Biochemist: What are we starting from, and how does it sit? The target is the KH type-2 domain of small ribosomal subunit protein uS3 from Elusimicrobium minutum: IRELIEERFKMAAISFVGIERAGAFLRINIHTARPGVVIGKKGADIEQLRKDLEKMTGSKTFVNVVEIK
The binder is a nanobody, with both chains numbered sequentially as shown: QVQLVESGGGVVQPGRSLRLSCAASGSVSSIFGEGWYRQAPGKQRELVASIIVRDGSTNYADSVKGRFTISRDNSKNTMYLQMNSLKPEDTAVYYCYARLQRGNVIPIYEGSKYWGQGTQVTVSS

Structural biologist: All structures and outcomes here are computed, and none has experimental support. The nanobody's CDR3 runs along a target strand, with N104, I106 and I108 making backbone hydrogen bonds to target E67, V65 and V63. Binder F32 and I52 cover a helical patch between target P35 and G40. Binder R99 and K113 form salt bridges with target E47, while binder R54 and Q101 engage target E67.

Biochemist: What does the first step, F32L, do?

Structural biologist: Predicted affinity decreases sharply. In the parent, meaning the best design so far, this CDR1 ring lies against target P35, G36 and I39. With leucine, the complex cannot be modelled reliably. A broad, flat ring probably covers that patch better.

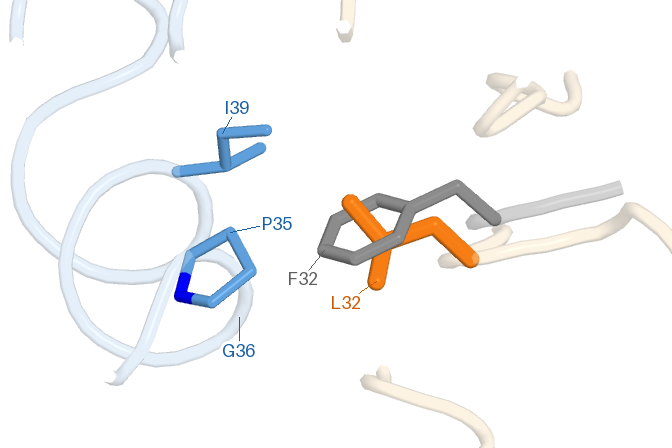
F32L beside target P35, G36 and I39, with the old side chain gray, the new one orange and target residues blue. Only one of the repeated predictions is pictured each time, with dashes for its possible hydrogen bonds; the text counts only contacts that most of the models share.

Biochemist: And P107T, in CDR3?

Structural biologist: It comes out far behind in the prediction. Proline only grazes target V63 and N64, and the variant has no dependable placement, so contacts don't explain the loss.

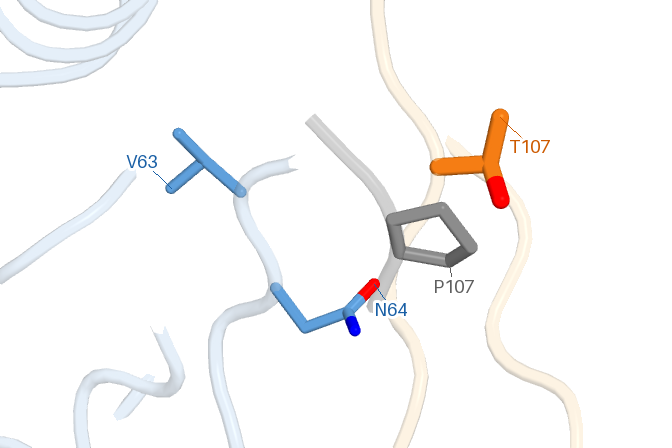
P107T overlaid on the parent's pose, near target V63 and N64.

Biochemist: What about P107T+K113R?

Structural biologist: Again, predicted affinity decreases greatly. Arginine could in principle keep lysine's salt bridge to target E47, but no convincing complex emerges. Since P107T alone does similar damage, this says little about K113R.

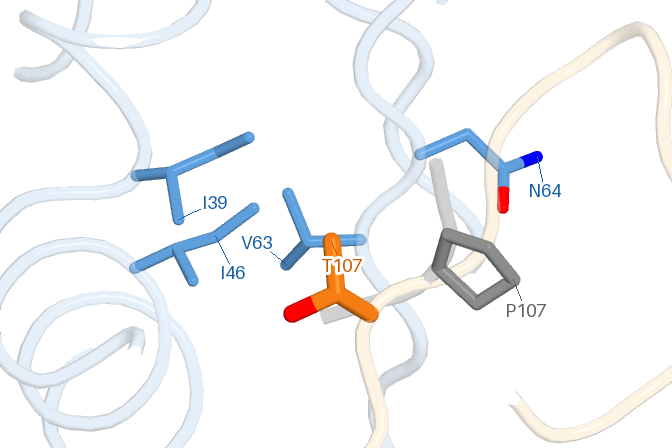
P107T with target I39, I46, V63 and N64.

Biochemist: How does I108L fare?

Structural biologist: Predicted affinity is essentially unchanged. Leucine keeps the backbone bond and the packing against target I39, I46 and V63, trading contact with E47 for V65. Both salt bridges to target E47 disappear, so the nonpolar fit may be compensating.

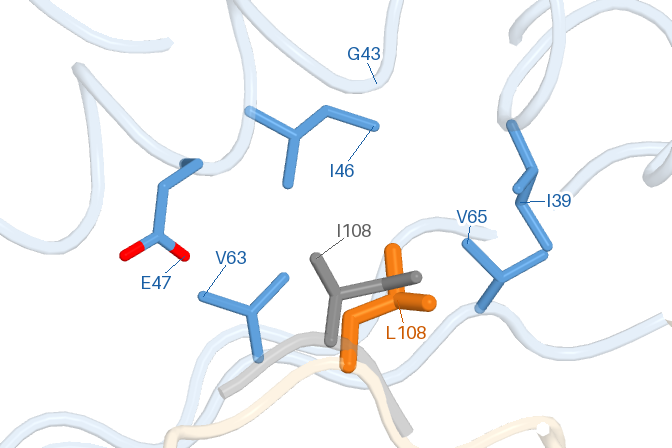
I108L among target I39, I46, E47, V63 and V65.

Biochemist: And the replacement I106E?

Structural biologist: That falls far behind in the prediction. Isoleucine nestles against target P35, I39 and V65, whereas the glutamate variant finds no clear binding position. Burying a charge among those nonpolar groups is probably costly.

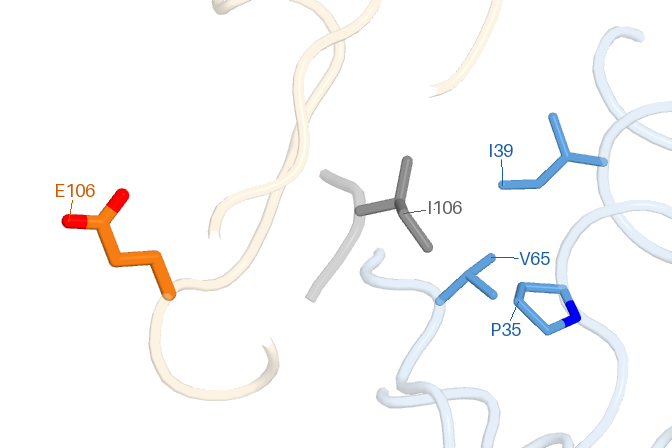
I106E overlaid on the parent's pose, near target P35, I39 and V65.

Biochemist: What happens with R99N, in CDR3?

Structural biologist: Predicted affinity decreases. Arginine's salt bridge to target E47 goes, and asparagine makes no lasting contact. Binder K113 and I108 also lose hold of that glutamate, which new packing between binder N59 and target G40 apparently cannot offset.

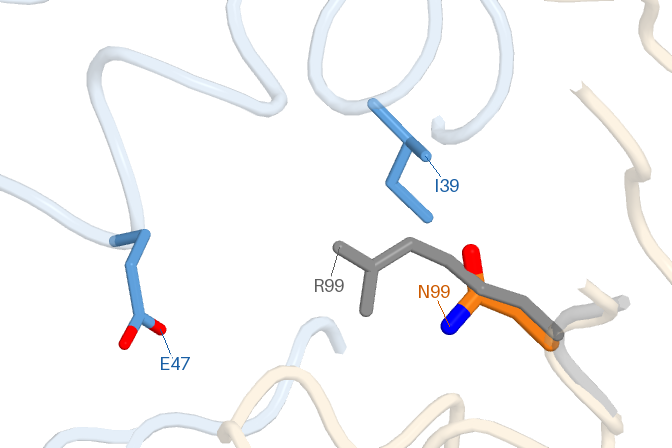
R99N with target I39 and E47.

Biochemist: And R99S, at the same position?

Structural biologist: It comes out far behind in the prediction, with no trustworthy arrangement of the chains. Both replacements remove arginine's reach and positive charge, suggesting that these matter opposite target E47.

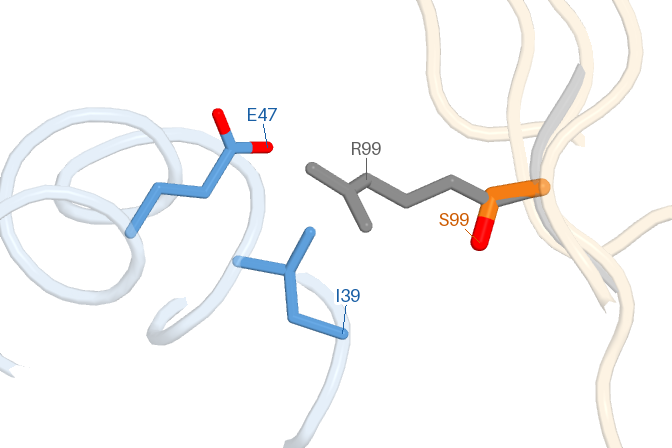
R99S overlaid on the parent's pose, near target I39 and E47.

Biochemist: What does P107T+I108F give?

Structural biologist: Predicted affinity increases, and this becomes the parent. Threonine hydrogen-bonds to target N64, which proline only brushed. Phenylalanine keeps isoleucine's contacts and adds target V65. Meanwhile, binder V105 gains target V66, binder I106 loses its packing against target P35 and V65, and binder E110 approaches the like-charged target E54. Threonine alone is harmful, so the larger ring may seat the loop in a way that accommodates it. Without I108F alone, the contributions cannot be separated.

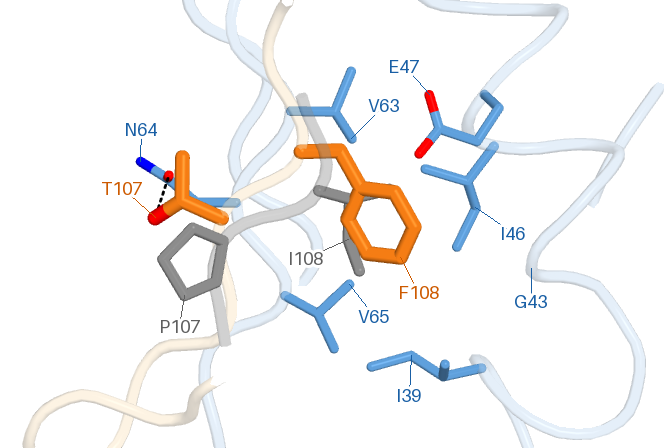
P107T+I108F with target I39, I46, E47, V63, N64 and V65.

Biochemist: How about K113R on that parent?

Structural biologist: It comes out ahead in the prediction and is carried forward. Arginine preserves the salt bridge to target E47 and also rests against that residue, probably helped by its broader charged group.

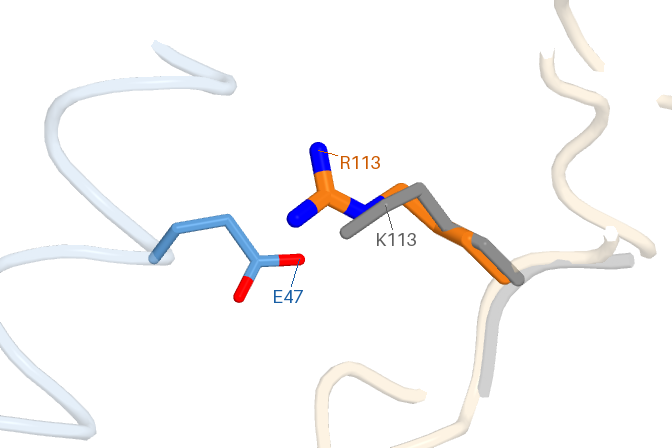
K113R beside target E47.

Biochemist: What about F32Y+F108I+E110P+R113K?

Structural biologist: There is a large decrease in predicted affinity. Tyrosine hydrogen-bonds to the backbone of target G36, and proline meets target R50 in place of glutamate's approach to target E54. But isoleucine retains only target I46 and V63 from the ring's partners, and neither binder K113 nor R99 bridges to target E47. Binder I52 also loses its packing, though binder N59 reaches target K42. The losses plausibly outweigh the gains, but no single replacement can be blamed.

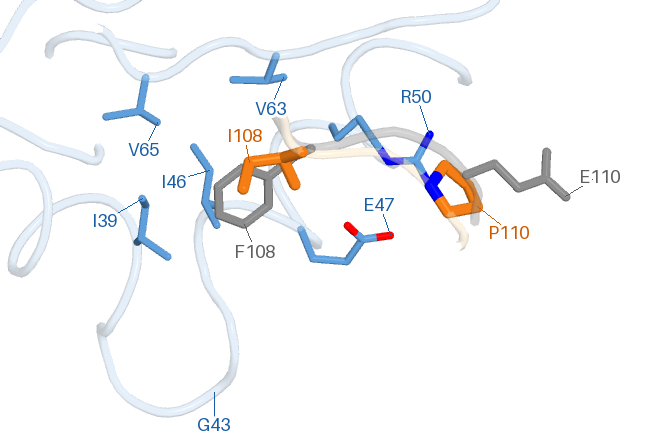
F108I+E110P with target I39, I46, E47, R50, V63 and V65.

Biochemist: And Y109D?

Structural biologist: The prediction puts it far behind. This CDR3 tyrosine leans on target F62, and with aspartate the binder's position is uncertain. A short, charged side chain is probably a poor partner for that ring.

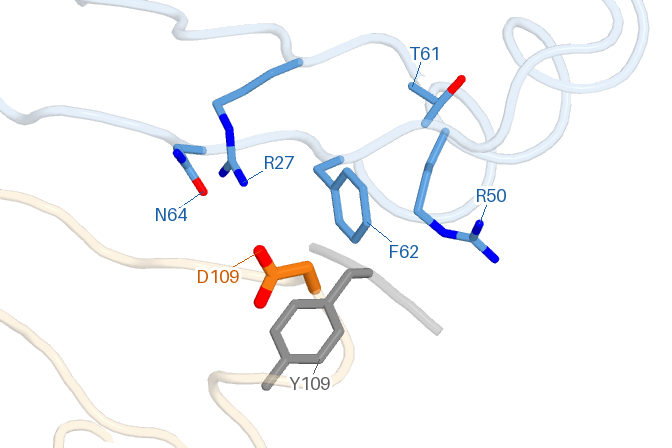
Y109D near target R50, T61, F62 and N64.

Biochemist: What does N104D do?

Structural biologist: Predicted affinity decreases steeply. Asparagine hydrogen-bonds to the backbone of target E67, in addition to their main-chain pairing. The variant yields no reliable complex, perhaps because aspartate's side chain cannot donate that bond and brings negative charge near a glutamate.

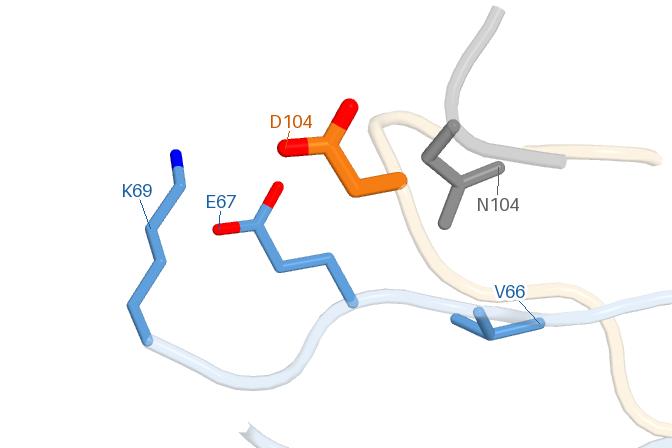
N104D with target V66, E67 and K69.

Biochemist: And N104I+F108G+Y109N+R113Q?

Structural biologist: Together they come out far behind in the prediction, without a credible binding position. The parent's side chains engage target E67, the nonpolar surface around I46, F62 and E47, respectively. Several anchors probably go at once, though their individual costs are unresolved.

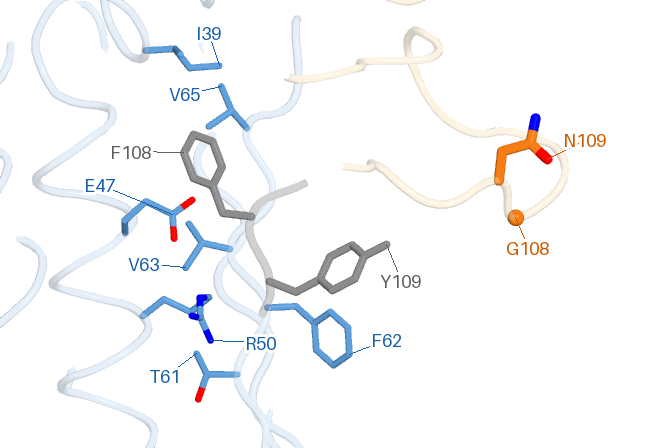
F108G+Y109N overlaid on the parent's pose, near target I39, E47, F62, V63 and V65.

Biochemist: How does F32I+I52G, in CDR1 and CDR2, compare?

Structural biologist: Predicted affinity decreases greatly. The original pair covers target P35, G36, I39 and G40, and the variant cannot be placed with confidence. Losing the ring echoes F32L, but removing the side chain of binder I52 may also contribute.

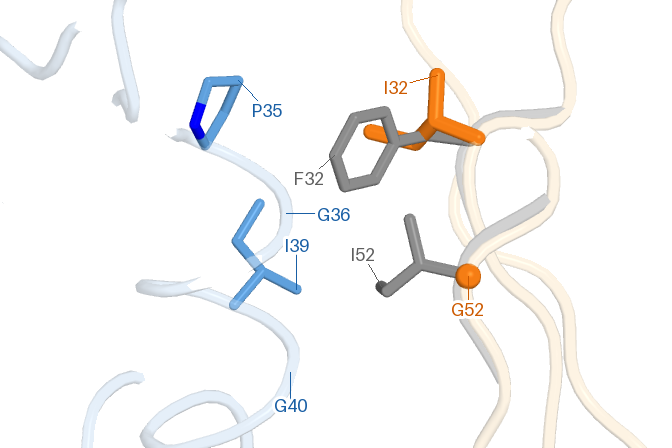
F32I+I52G overlaid on the parent's pose, near target P35, G36, I39 and G40.

Biochemist: What about S50D, in CDR2?

Structural biologist: It comes out behind in the prediction. Serine just skims target G40, and aspartate makes no consistent contact. So small a change in contacts leaves the cause unclear.

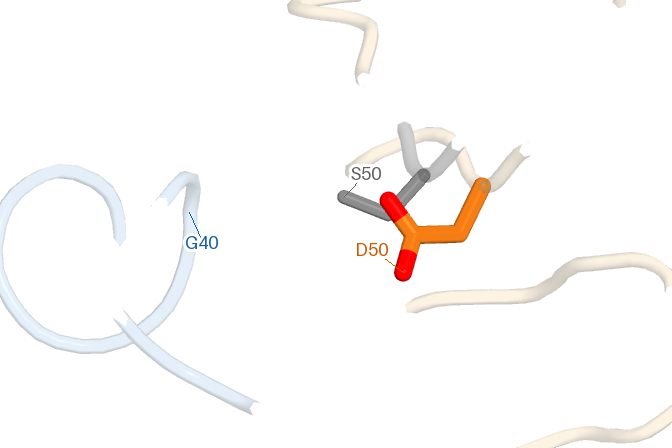
S50D beside target G40.

Biochemist: And G33T+E34M+V53A+N59Y?

Structural biologist: Predicted affinity increases, and all four are kept. In CDR2, tyrosine lies against target G40 and K41, replacing asparagine's hydrogen bond to the G40 backbone, while binder I52 loses contact with that glycine. In CDR1, threonine gains a light touch on target I39. Binder positions 34 and 53 make no sustained contact before or after. The tyrosine is a plausible contributor, but this step doesn't isolate it.

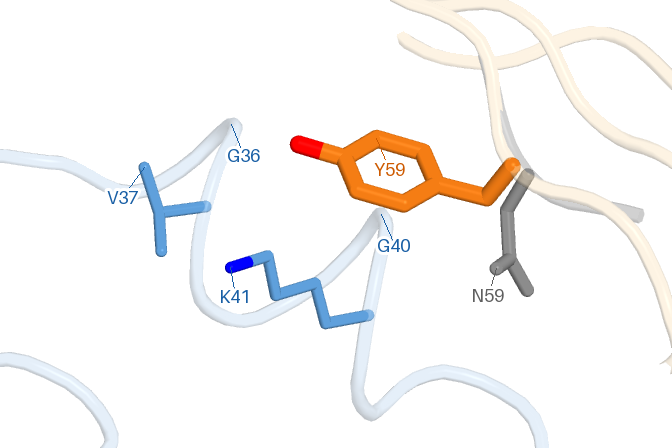
N59Y with target G36, V37, G40 and K41.

Biochemist: Which design is best overall?

Structural biologist: The one carrying G33T+E34M+V53A+N59Y+P107T+I108F+K113R. It comes out far ahead of the start in the prediction, with a confidently modelled interface: QVQLVESGGGVVQPGRSLRLSCAASGSVSSIFTMGWYRQAPGKQRELVASIIARDGSTYYADSVKGRFTISRDNSKNTMYLQMNSLKPEDTAVYYCYARLQRGNVITFYEGSRYWGQGTQVTVSS

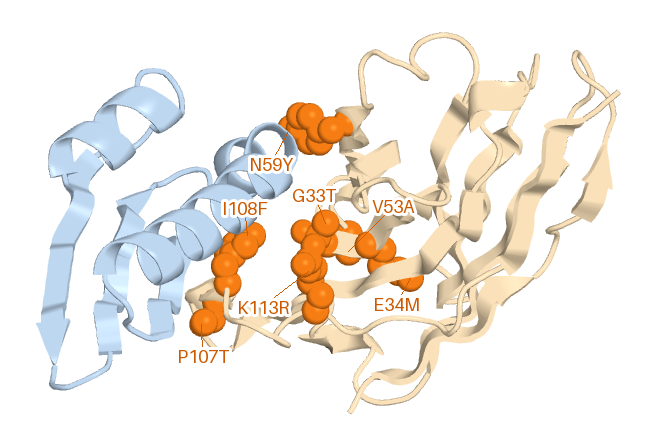
The final complex, with the target pale blue, the binder pale orange and side chains that differ from the start as orange spheres.

Biochemist: So what does this target want from a binder?

Structural biologist: The predictions favor a CDR3 that pairs with the backbone of target V63, V65 and E67. Along that loop, they favor a hydrogen-bond donor at 104, a nonpolar side chain at 106, a bulky hydrophobe at 108 and an aromatic at 109 against target F62. Threonine at 107 is favored only alongside F108 among these variants.

On the helical side, the preferred design has aromatic rings at binder 32 and 59, with I52 also covering that surface. Arginines at binder 99 and 113 face target E47, and binder R54 pairs with target E67. The predictions argue against acidic replacements at binder 50, 104, 106 and 109, against short neutral residues at 99, and against trading the ring at 32 for an aliphatic side chain.